# Mutating an antibody Fv against an archaeal DUF4242 domain-containing protein

The target, a DUF4242 domain-containing protein from Archaea: MSKFLAVHPMPEPMTVEDATPVGEKTKSLSNADAYWVSSWAQLDDEGKIVKLFCEWNAKSLEDVEDLIEKTEVPTEGVYPMMKVDSEDFR

The starting Fv, numbered sequentially along each chain: VH: QITLKESGPTLVKPTQTLTLTCTFSGFSLNTPDERVSWIRQPPGKALEWLASISSKDREFNNPSLKSRLTVTKDTSKNQVVLTMTNMDPVDTATYYCARAVRLLIPPYVFDVWGQGTLVTVSS VL: DIQMTQSPSSLSTSVGDRVTITCRASQGIGKYLAWYQQKPGKAPKLLIYAASNLHSGVASRFSGSGSGTDFTFTISSLQPEDVATYFCQQYLILPKTFGQGTKLEIK

This is the structural model for those sequences.
């Protein structure tokens, strides 16, 4: 399993309440080939979501892309990731 | 303006393969914000989503019909083609193609529909 | 699959009356619901998306509300040209699914 970051700009700023069903859908679509781990939501001044940064574990980039298309969420790109921990730079 | 038009046979015999073409204008199906979808309506019954195709040629099919459906596109002709195998009299319906777009929130909704074409499956 | 149930199945009322149609989803769909108008022999026309947002060019007498599982469509003052069948549709989960429709007639 490799790590990927998917970047989703919202067409319009969304409340957390309106985004929650899409998050539930994404969780339900996760499987052994691609699994949604967590997200960072970039907020505007009113606390609405303008961009999502979604962490995935998956067998391949293509597995993430295939699943994301079923979510129907706008996607800027999906990128391979490597974690760099600040504790490694003492 | 944006238009879609369905074309193909109006009469098909049981077990035959149906091929329908959706020809559209006013958009090019070249952005991730657009899809083209096929929806059918049996006489007097509810609409049923059949399939969609994205600008990147990703196909999404109704699971109840998945093995019978194929959707392809030809962007040079602004056309999307539905192929449906092993037709049966219960598949008699008006077949629509429609543009799907994101409006306000992320999932796609069908904003412009073709006029539809009635396909009768009969011996 | 998400089942969409409309009520009533048919409705007959007078010009100028307020019309209310309800739609229930078998599980929560947030605000991801659309309403369509279909006149006899014609394709559906999108009226409302995201439960309450009027599509471009749609008359202001049409409105929608609701969230989760229960949704309402309203015509504030029925006009003769509003004779049609009205469908709700959830668009959160594939397969996209439609209500069975409500046939609206004028007395």
């Amino acid at each position: 399993m490799s790590k990927f970051l998917a970047v989703h700009p919202m067409p319009e700023p969304m409340t957390v309440e309106d985004a929650t069903p899409v998050g539930e859908k994404t969780k339900s679509l996760s499987n052994a080939d691609a699994y949604w781990v967590s997200s960072w939501a970039q907020l505007d001044d009113e606390g609405k979501i303008v961009k999502l940064f979604c962490e995935w574990n998956a067998k391949s980039l293509e597995d993430v892309e295939d699943l994301i298309e079923k979510t129907e969420v706008p996607t800027e790109g999906v990128y391979p990731m490597m974690k760099v921990d600040s504790e490694d730079f003492r | 303006q944006i238009t879609l038009k369905e074309s193909g046979p109006t009469l098909v015999k049981p077990t035959q393969t149906l091929t329908l073409t959706c020809t559209f204008s006013g958009f090019s199906l070249n952005t991730p914000d657009e899809r083209v979808s096929w929806i059918r309506q049996p006489p007097g019954k509810a609409l049923e989503w059949l399939a969609s195709i994205s600008s990147k040629d990703r196909e999404f099919n109704n699971p109840s019909l998945k093995s019978r459906l194929t959707v392809t596109k030809d962007t040079s002709k602004n056309q999307v083609v539905l192929t449906m195998t092993n037709m049966d009299p219960v598949d008699t319906a008006t077949y629509y193609c429609a543009r799907a777009v994101r409006l306000l929130i992320p999932p796609y909704v069908f904003d412009v529909w073709g006029q539809g074409t009635l396909v009768t499956v009969s011996s | 699959d998400i089942q969409m149930t409309q009520s009533p199945s048919s409705l007959s009322t007078s010009v100028g009356d307020r019309v209310t149609i309800t739609c229930r989803a078998s599980q929560g769909i947030g605000k991801y619901l659309a309403w369509y108008q279909q006149k006899p022999g014609k394709a559906p026309k999108l009226l409302i998306y995201a439960a309450s947002n009027l599509h471009s060019g749609v008359a202001s007498r049409f409105s929608g509300s609701g969230s989760g599982t229960d949704f309402t469509f309203t015509i504030s003052s029925l006009q003769p040209e509003d004779v049609a069948t009205y469908f709700c549709q959830q668009y959160l989960i594939l397969p996209k699914t439609f209500g069975q429709g409500t046939k609206l007639e004028i007395k």

Every structure and outcome here reflects how a prediction model saw the interface, and none was measured at the bench.

1. Heavy-chain S54N/R102Y with light-chain N53R was superior by the score to the starting Fv and became the parent. Heavy-chain N54 hydrogen-bonded to target E69, where serine had made no lasting contact. Heavy-chain Y102 gave up the arginine's bond to the target E72 backbone but lay against P11 as well as P74. Light-chain position 53 had no steady partner before or after, so the gain probably came from the heavy chain.

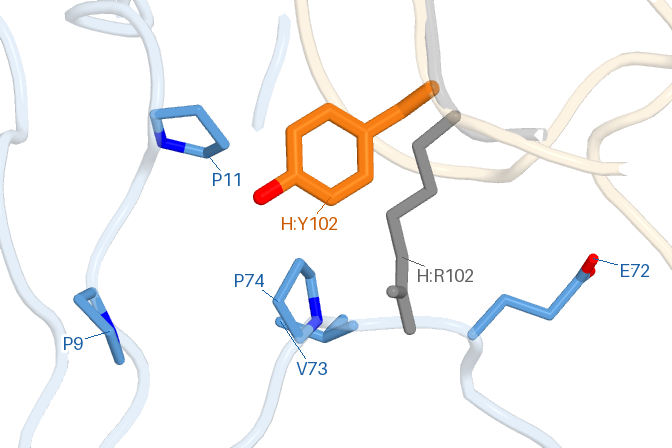
Heavy-chain R102Y near target P11, E72 and P74, with the old side chain gray, the new one orange and target residues blue. Throughout, dashed lines are the polar contacts of just the one model drawn; only those that persist from model to model count as bonds in the text.

2. Heavy-chain R58Y with light-chain I93D came out about level with the parent, which was retained. The tyrosine traded salt bridges to target E65 and D66 for packing and a backbone hydrogen bond at D66, perhaps an even exchange. The aspartate rested against target K25, as isoleucine had, without forming a salt bridge.

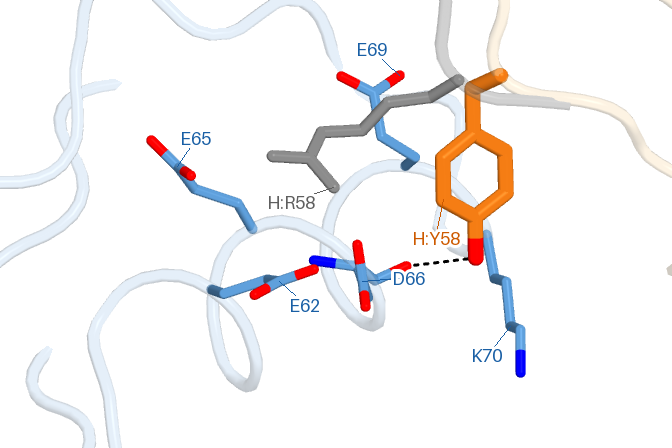
Heavy-chain R58Y beside target E65, D66 and E69.

3. Heavy-chain R35L/I105H was inferior by the score. Leucine could not replace the arginine's salt bridge to target E69 and only grazed E72, while heavy-chain N54 lost its own bond to E69. The histidine kept the packing against target M14 and D18 and added a hydrogen bond to D18, making R35L the likelier cause.

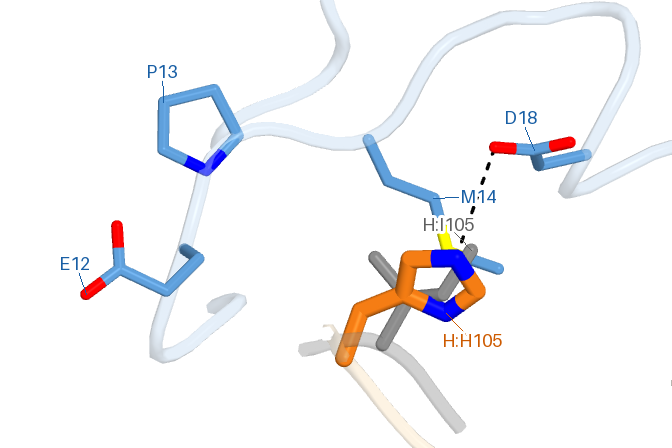
Heavy-chain I105H with target M14 and D18.

4. Heavy-chain L104H/Y108F proved superior and became the parent. Leucine had simply leaned on target E12, whereas histidine also hydrogen-bonded to it, plausibly a better match for an acidic residue. Phenylalanine covered target E72 as tyrosine had, suggesting that the hydroxyl was dispensable. Neither mutation was tested alone.

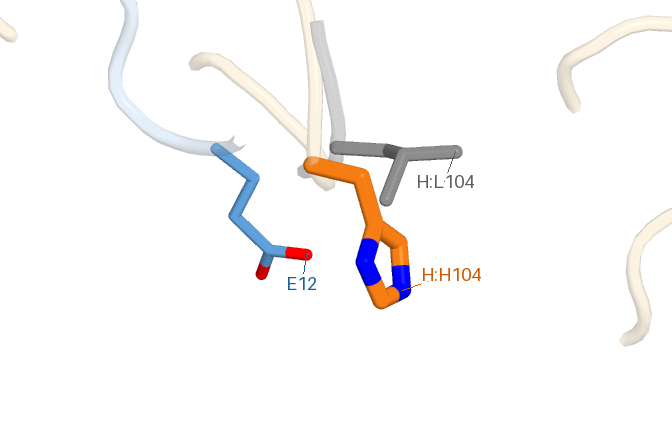
Heavy-chain L104H next to target E12.

5. Heavy-chain R58N/H104Q with light-chain Y32H was far inferior by the score. All three sites gave something up. Asparagine lacked the arginine's salt bridges to target E65 and D66, and glutamine scarcely reached E12. The smaller light-chain ring still met target P21 but lost V22 and the hydrogen bond to the D18 backbone.

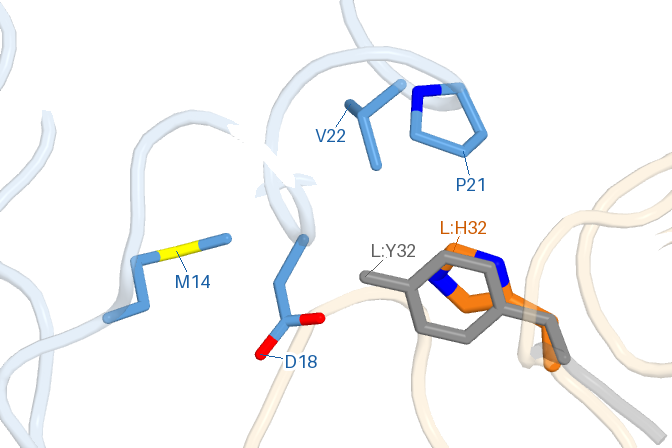
Light-chain Y32H among target D18, P21 and V22.

6. Heavy-chain R35H/F60K also gave a greatly inferior design. Heavy-chain R35 had bonded to the target E69 backbone and paired with the charges of E69 and E72, but the shorter, largely neutral histidine held no stable contact. Lysine kept the phenylalanine's packing on target E69 and bonded to its backbone, apparently without making up the loss.

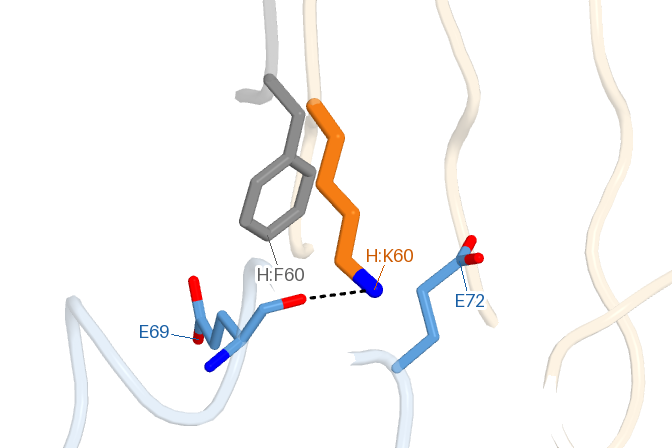
Heavy-chain F60K with target E69 and E72.

7. By the score, heavy-chain I105Q with light-chain L94E was superior, and both mutations were carried forward. Glutamine stayed against target M14 and exchanged contact with D18 for a hydrogen bond to the P13 backbone. The backbone of heavy-chain F108 also gained a bond to target E72. Those bonds may explain the gain. The new light-chain glutamate's contacts did not, since it put negative charge near target E72, which leucine had only brushed.

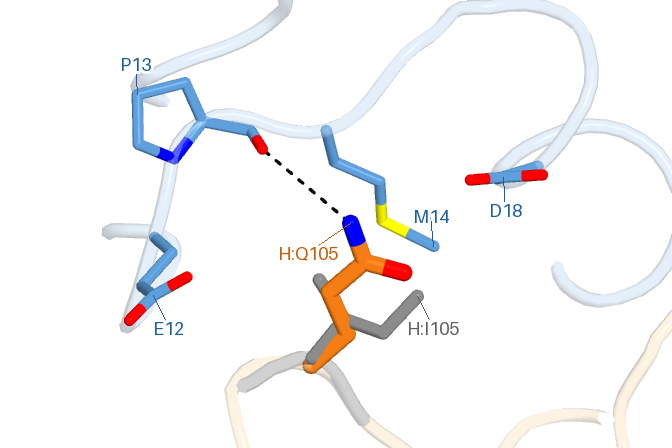
Heavy-chain I105Q near target P13, M14 and D18.

8. Heavy-chain R35K with light-chain Y91I was far inferior to the new parent. Lysine preserved the charge but paired with target E72, abandoning both the side chain and backbone of E69. Light-chain position 91 hardly engaged the target with either residue. This suggested that heavy-chain position 35 needed arginine's reach and multiple hydrogen-bond donors.

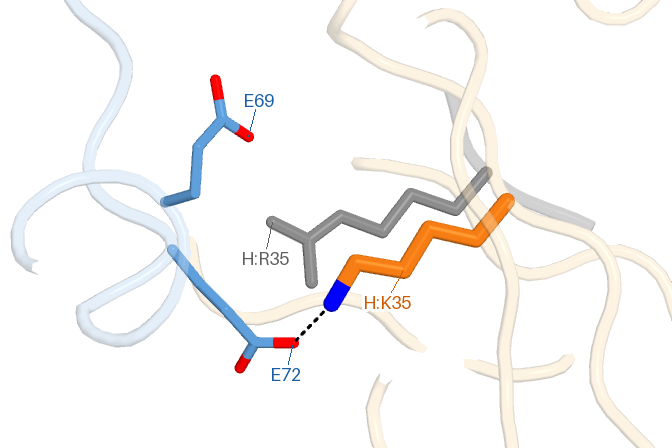
Heavy-chain R35K alongside target E69 and E72.

9. Light-chain G30V/L92M was inferior by a wide margin. Valine added packing against target P21 and E24, but methionine left the leucine's place on P21 and V22 to lie along K25. Light-chain Y32 also lost its bond to the target D18 backbone. A compact, branched leucine may fit that small hydrophobic patch better.

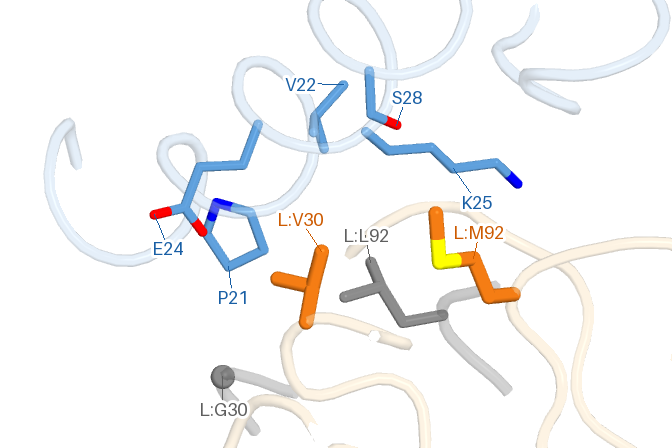
Light-chain G30V/L92M with target P21, V22, E24 and K25.

10. Heavy-chain P106L with light-chain L92Y was far inferior by the score, and the Fv shifted on the target. Proline had sat against target M14 and P74, whereas its replacement met P21. The tyrosine left target P21 and V22 for K25 and a hydrogen bond to S28. Heavy-chain R35 lost its salt bridge to target E69, so the disturbance extended beyond the mutated sites.

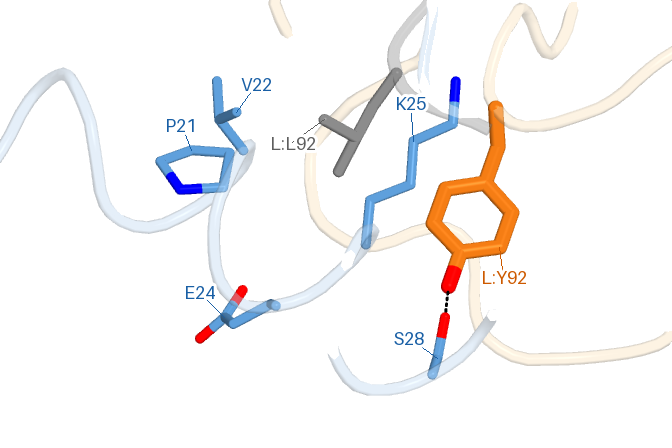
Light-chain L92Y near target P21, V22, K25 and S28.

11. With heavy-chain Y102K/H104G, the design was again far inferior. Lysine reproduced the tyrosine's contacts in the parent, bonding to the target E72 backbone and touching E72 and P74. Glycine, however, lost the hydrogen bonds to target E12, and heavy-chain Q105 and P107 lost packing too. Added flexibility may have loosened CDR-H3.

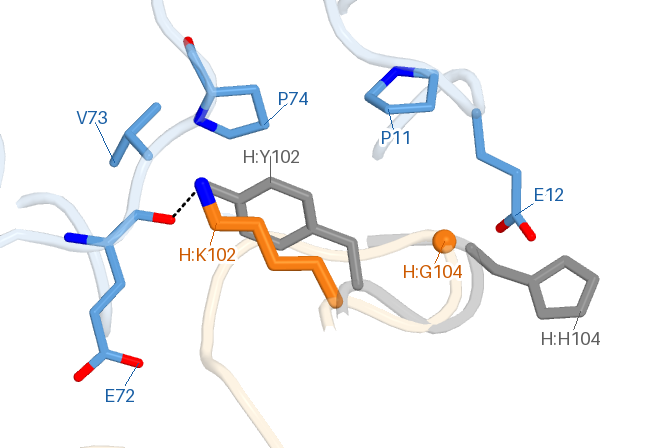
Heavy-chain Y102K/H104G beside target E12, E72 and P74.

12. Heavy-chain R58Y with light-chain E94K scored as greatly inferior. The Fv could not be placed reliably, leaving no new contacts to explain the result. R58Y had been tolerated in design 2, which casts suspicion on E94K or the combination, even though lysine would seem the natural partner for nearby target E72.

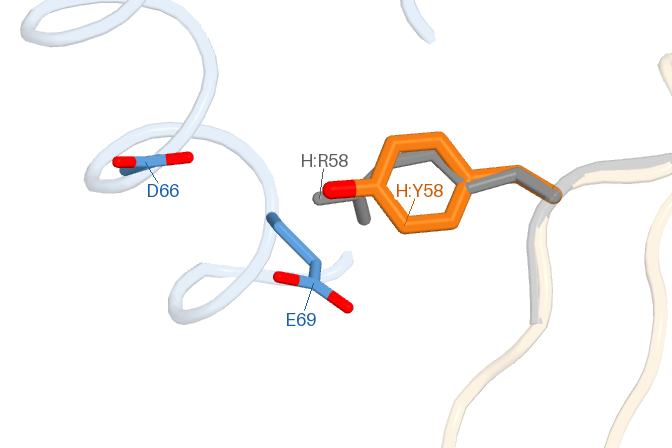
Heavy-chain R58Y near target D66 and E69, with the parent superimposed on the new pose.

13. Heavy-chain Y102R/H104P with light-chain E94G was inferior to the parent. Arginine kept the bond to the target E72 backbone, and glycine removed the like charge near that residue. Proline lay against target P11 and E12 but made none of the histidine's hydrogen bonds. Its lack of both a backbone NH and a polar side chain was a plausible cost.

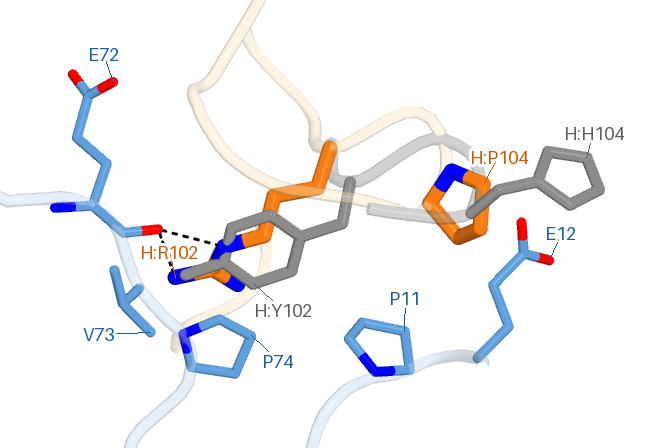
Heavy-chain Y102R/H104P with target P11, E12, E72 and P74.

14. Combining heavy-chain Y102F/F108P with light-chain L92D produced a far inferior design with an altered pose. Both heavy-chain sites lost hydrogen bonds to target E72, consistent with removing a hydroxyl and a backbone NH. Aspartate formed a salt bridge with target K25 but gave up P21 and V22. Heavy-chain R35 and N54 also lost their bonds to target E69.

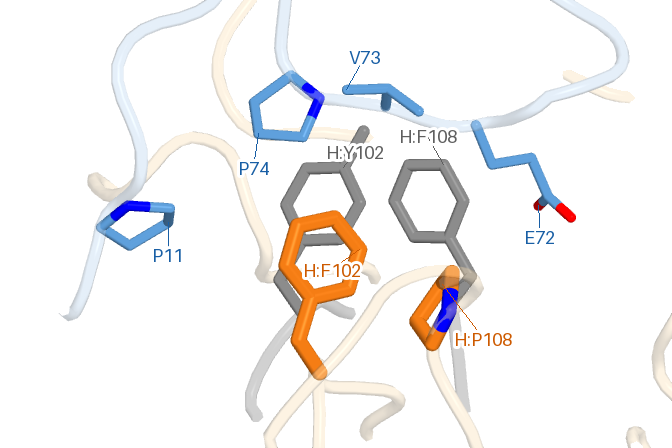
Heavy-chain Y102F/F108P near target P11, E72 and P74.

15. Light-chain K31E/I93R was inferior by the score. Reversing the lysine's charge turned a salt bridge with target D18 into a likely repulsion, and heavy-chain H104 lost its backbone bond to target E12. Arginine stayed against target K25 and added a hydrogen bond to S28, seemingly too little to compensate.

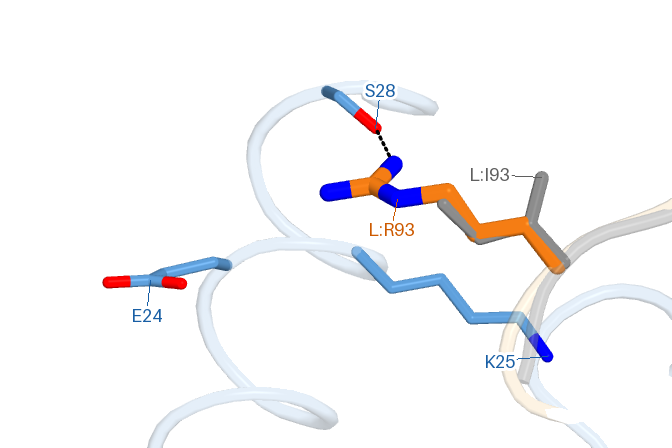
Light-chain I93R beside target E24, K25 and S28.

16. Heavy-chain N54S/H104R left the score essentially unchanged, and the parent stayed. Serine hydrogen-bonded to target E69 as asparagine had. Arginine preserved the backbone bond to target E12 and made a salt bridge with it, although heavy-chain R35 lost its bridge to target E69. Both mutated sites appeared to accept another polar residue doing similar work.

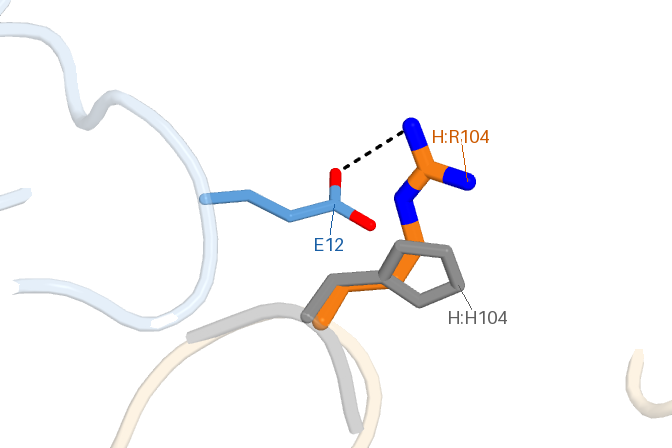
Heavy-chain H104R next to target E12.

17. Heavy-chain R58K with light-chain K31Y turned out inferior. The new lysine retained the salt bridge to target D66 but not the bond to its backbone. Tyrosine replaced the salt bridge to target D18 with a hydrogen bond, and heavy-chain H104 lost its backbone pairing with target E12. Any of these could have contributed.

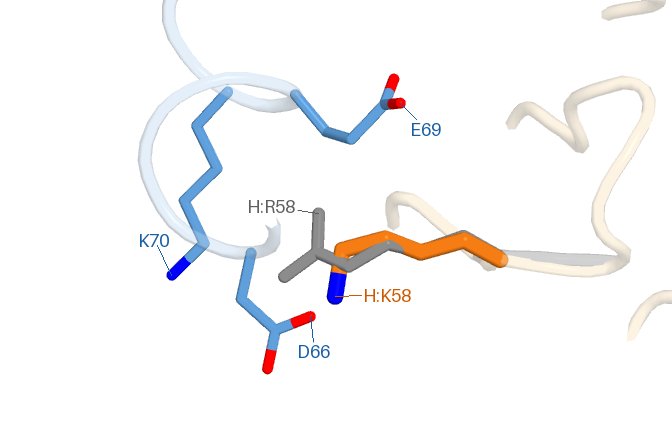
Heavy-chain R58K among target D66, E69 and K70.

The best overall was design 7, carrying heavy-chain S54N/R102Y/L104H/I105Q/Y108F and light-chain N53R/L94E. It was far superior to the start by the score, and its interface was predicted with confidence.

Its sequence: VH: QITLKESGPTLVKPTQTLTLTCTFSGFSLNTPDERVSWIRQPPGKALEWLASINSKDREFNNPSLKSRLTVTKDTSKNQVVLTMTNMDPVDTATYYCARAVYLHQPPFVFDVWGQGTLVTVSS VL: DIQMTQSPSSLSTSVGDRVTITCRASQGIGKYLAWYQQKPGKAPKLLIYAASRLHSGVASRFSGSGSGTDFTFTISSLQPEDVATYFCQQYLIEPKTFGQGTKLEIK

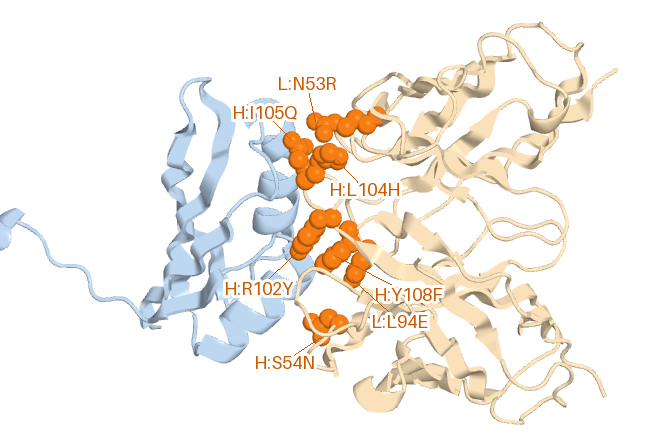
The final complex, with the target pale blue, the Fv pale orange and side chains that differ from the start as orange spheres.

The predictions favored a binder that met the target's acidic D66, E69 and E72 with arginines and hydrogen bonds. Every design replacing heavy-chain R35 was inferior, even with lysine. Heavy-chain N54, R58 and F60 surrounded target E69, while light-chain K96 paired with target E72. Charge alone was an unreliable guide, since designs removing light-chain E94 were inferior despite its acidic neighbor on the target.

In the heavy-chain CDR-H3, the favored pattern was histidine or arginine at 104 bonding to target E12, glutamine at 105 reaching the target P13 backbone, and proline at 106 against target M14 and P74. Heavy-chain Y102 and F108 supplied packing and hydrogen bonds at target E72. On the light chain, the predictions preferred a positive K31 beside target D18, with aromatic Y32 and aliphatic L92 covering target P21 and V22.

The changes to avoid, by the same predictions, were glycine or proline at heavy-chain 104, an acid at light-chain 31, and trading the hydrophobic packing of light-chain L92 for contacts with target K25 or S28. Because mutations always came in groups, each single-position preference remains an inference.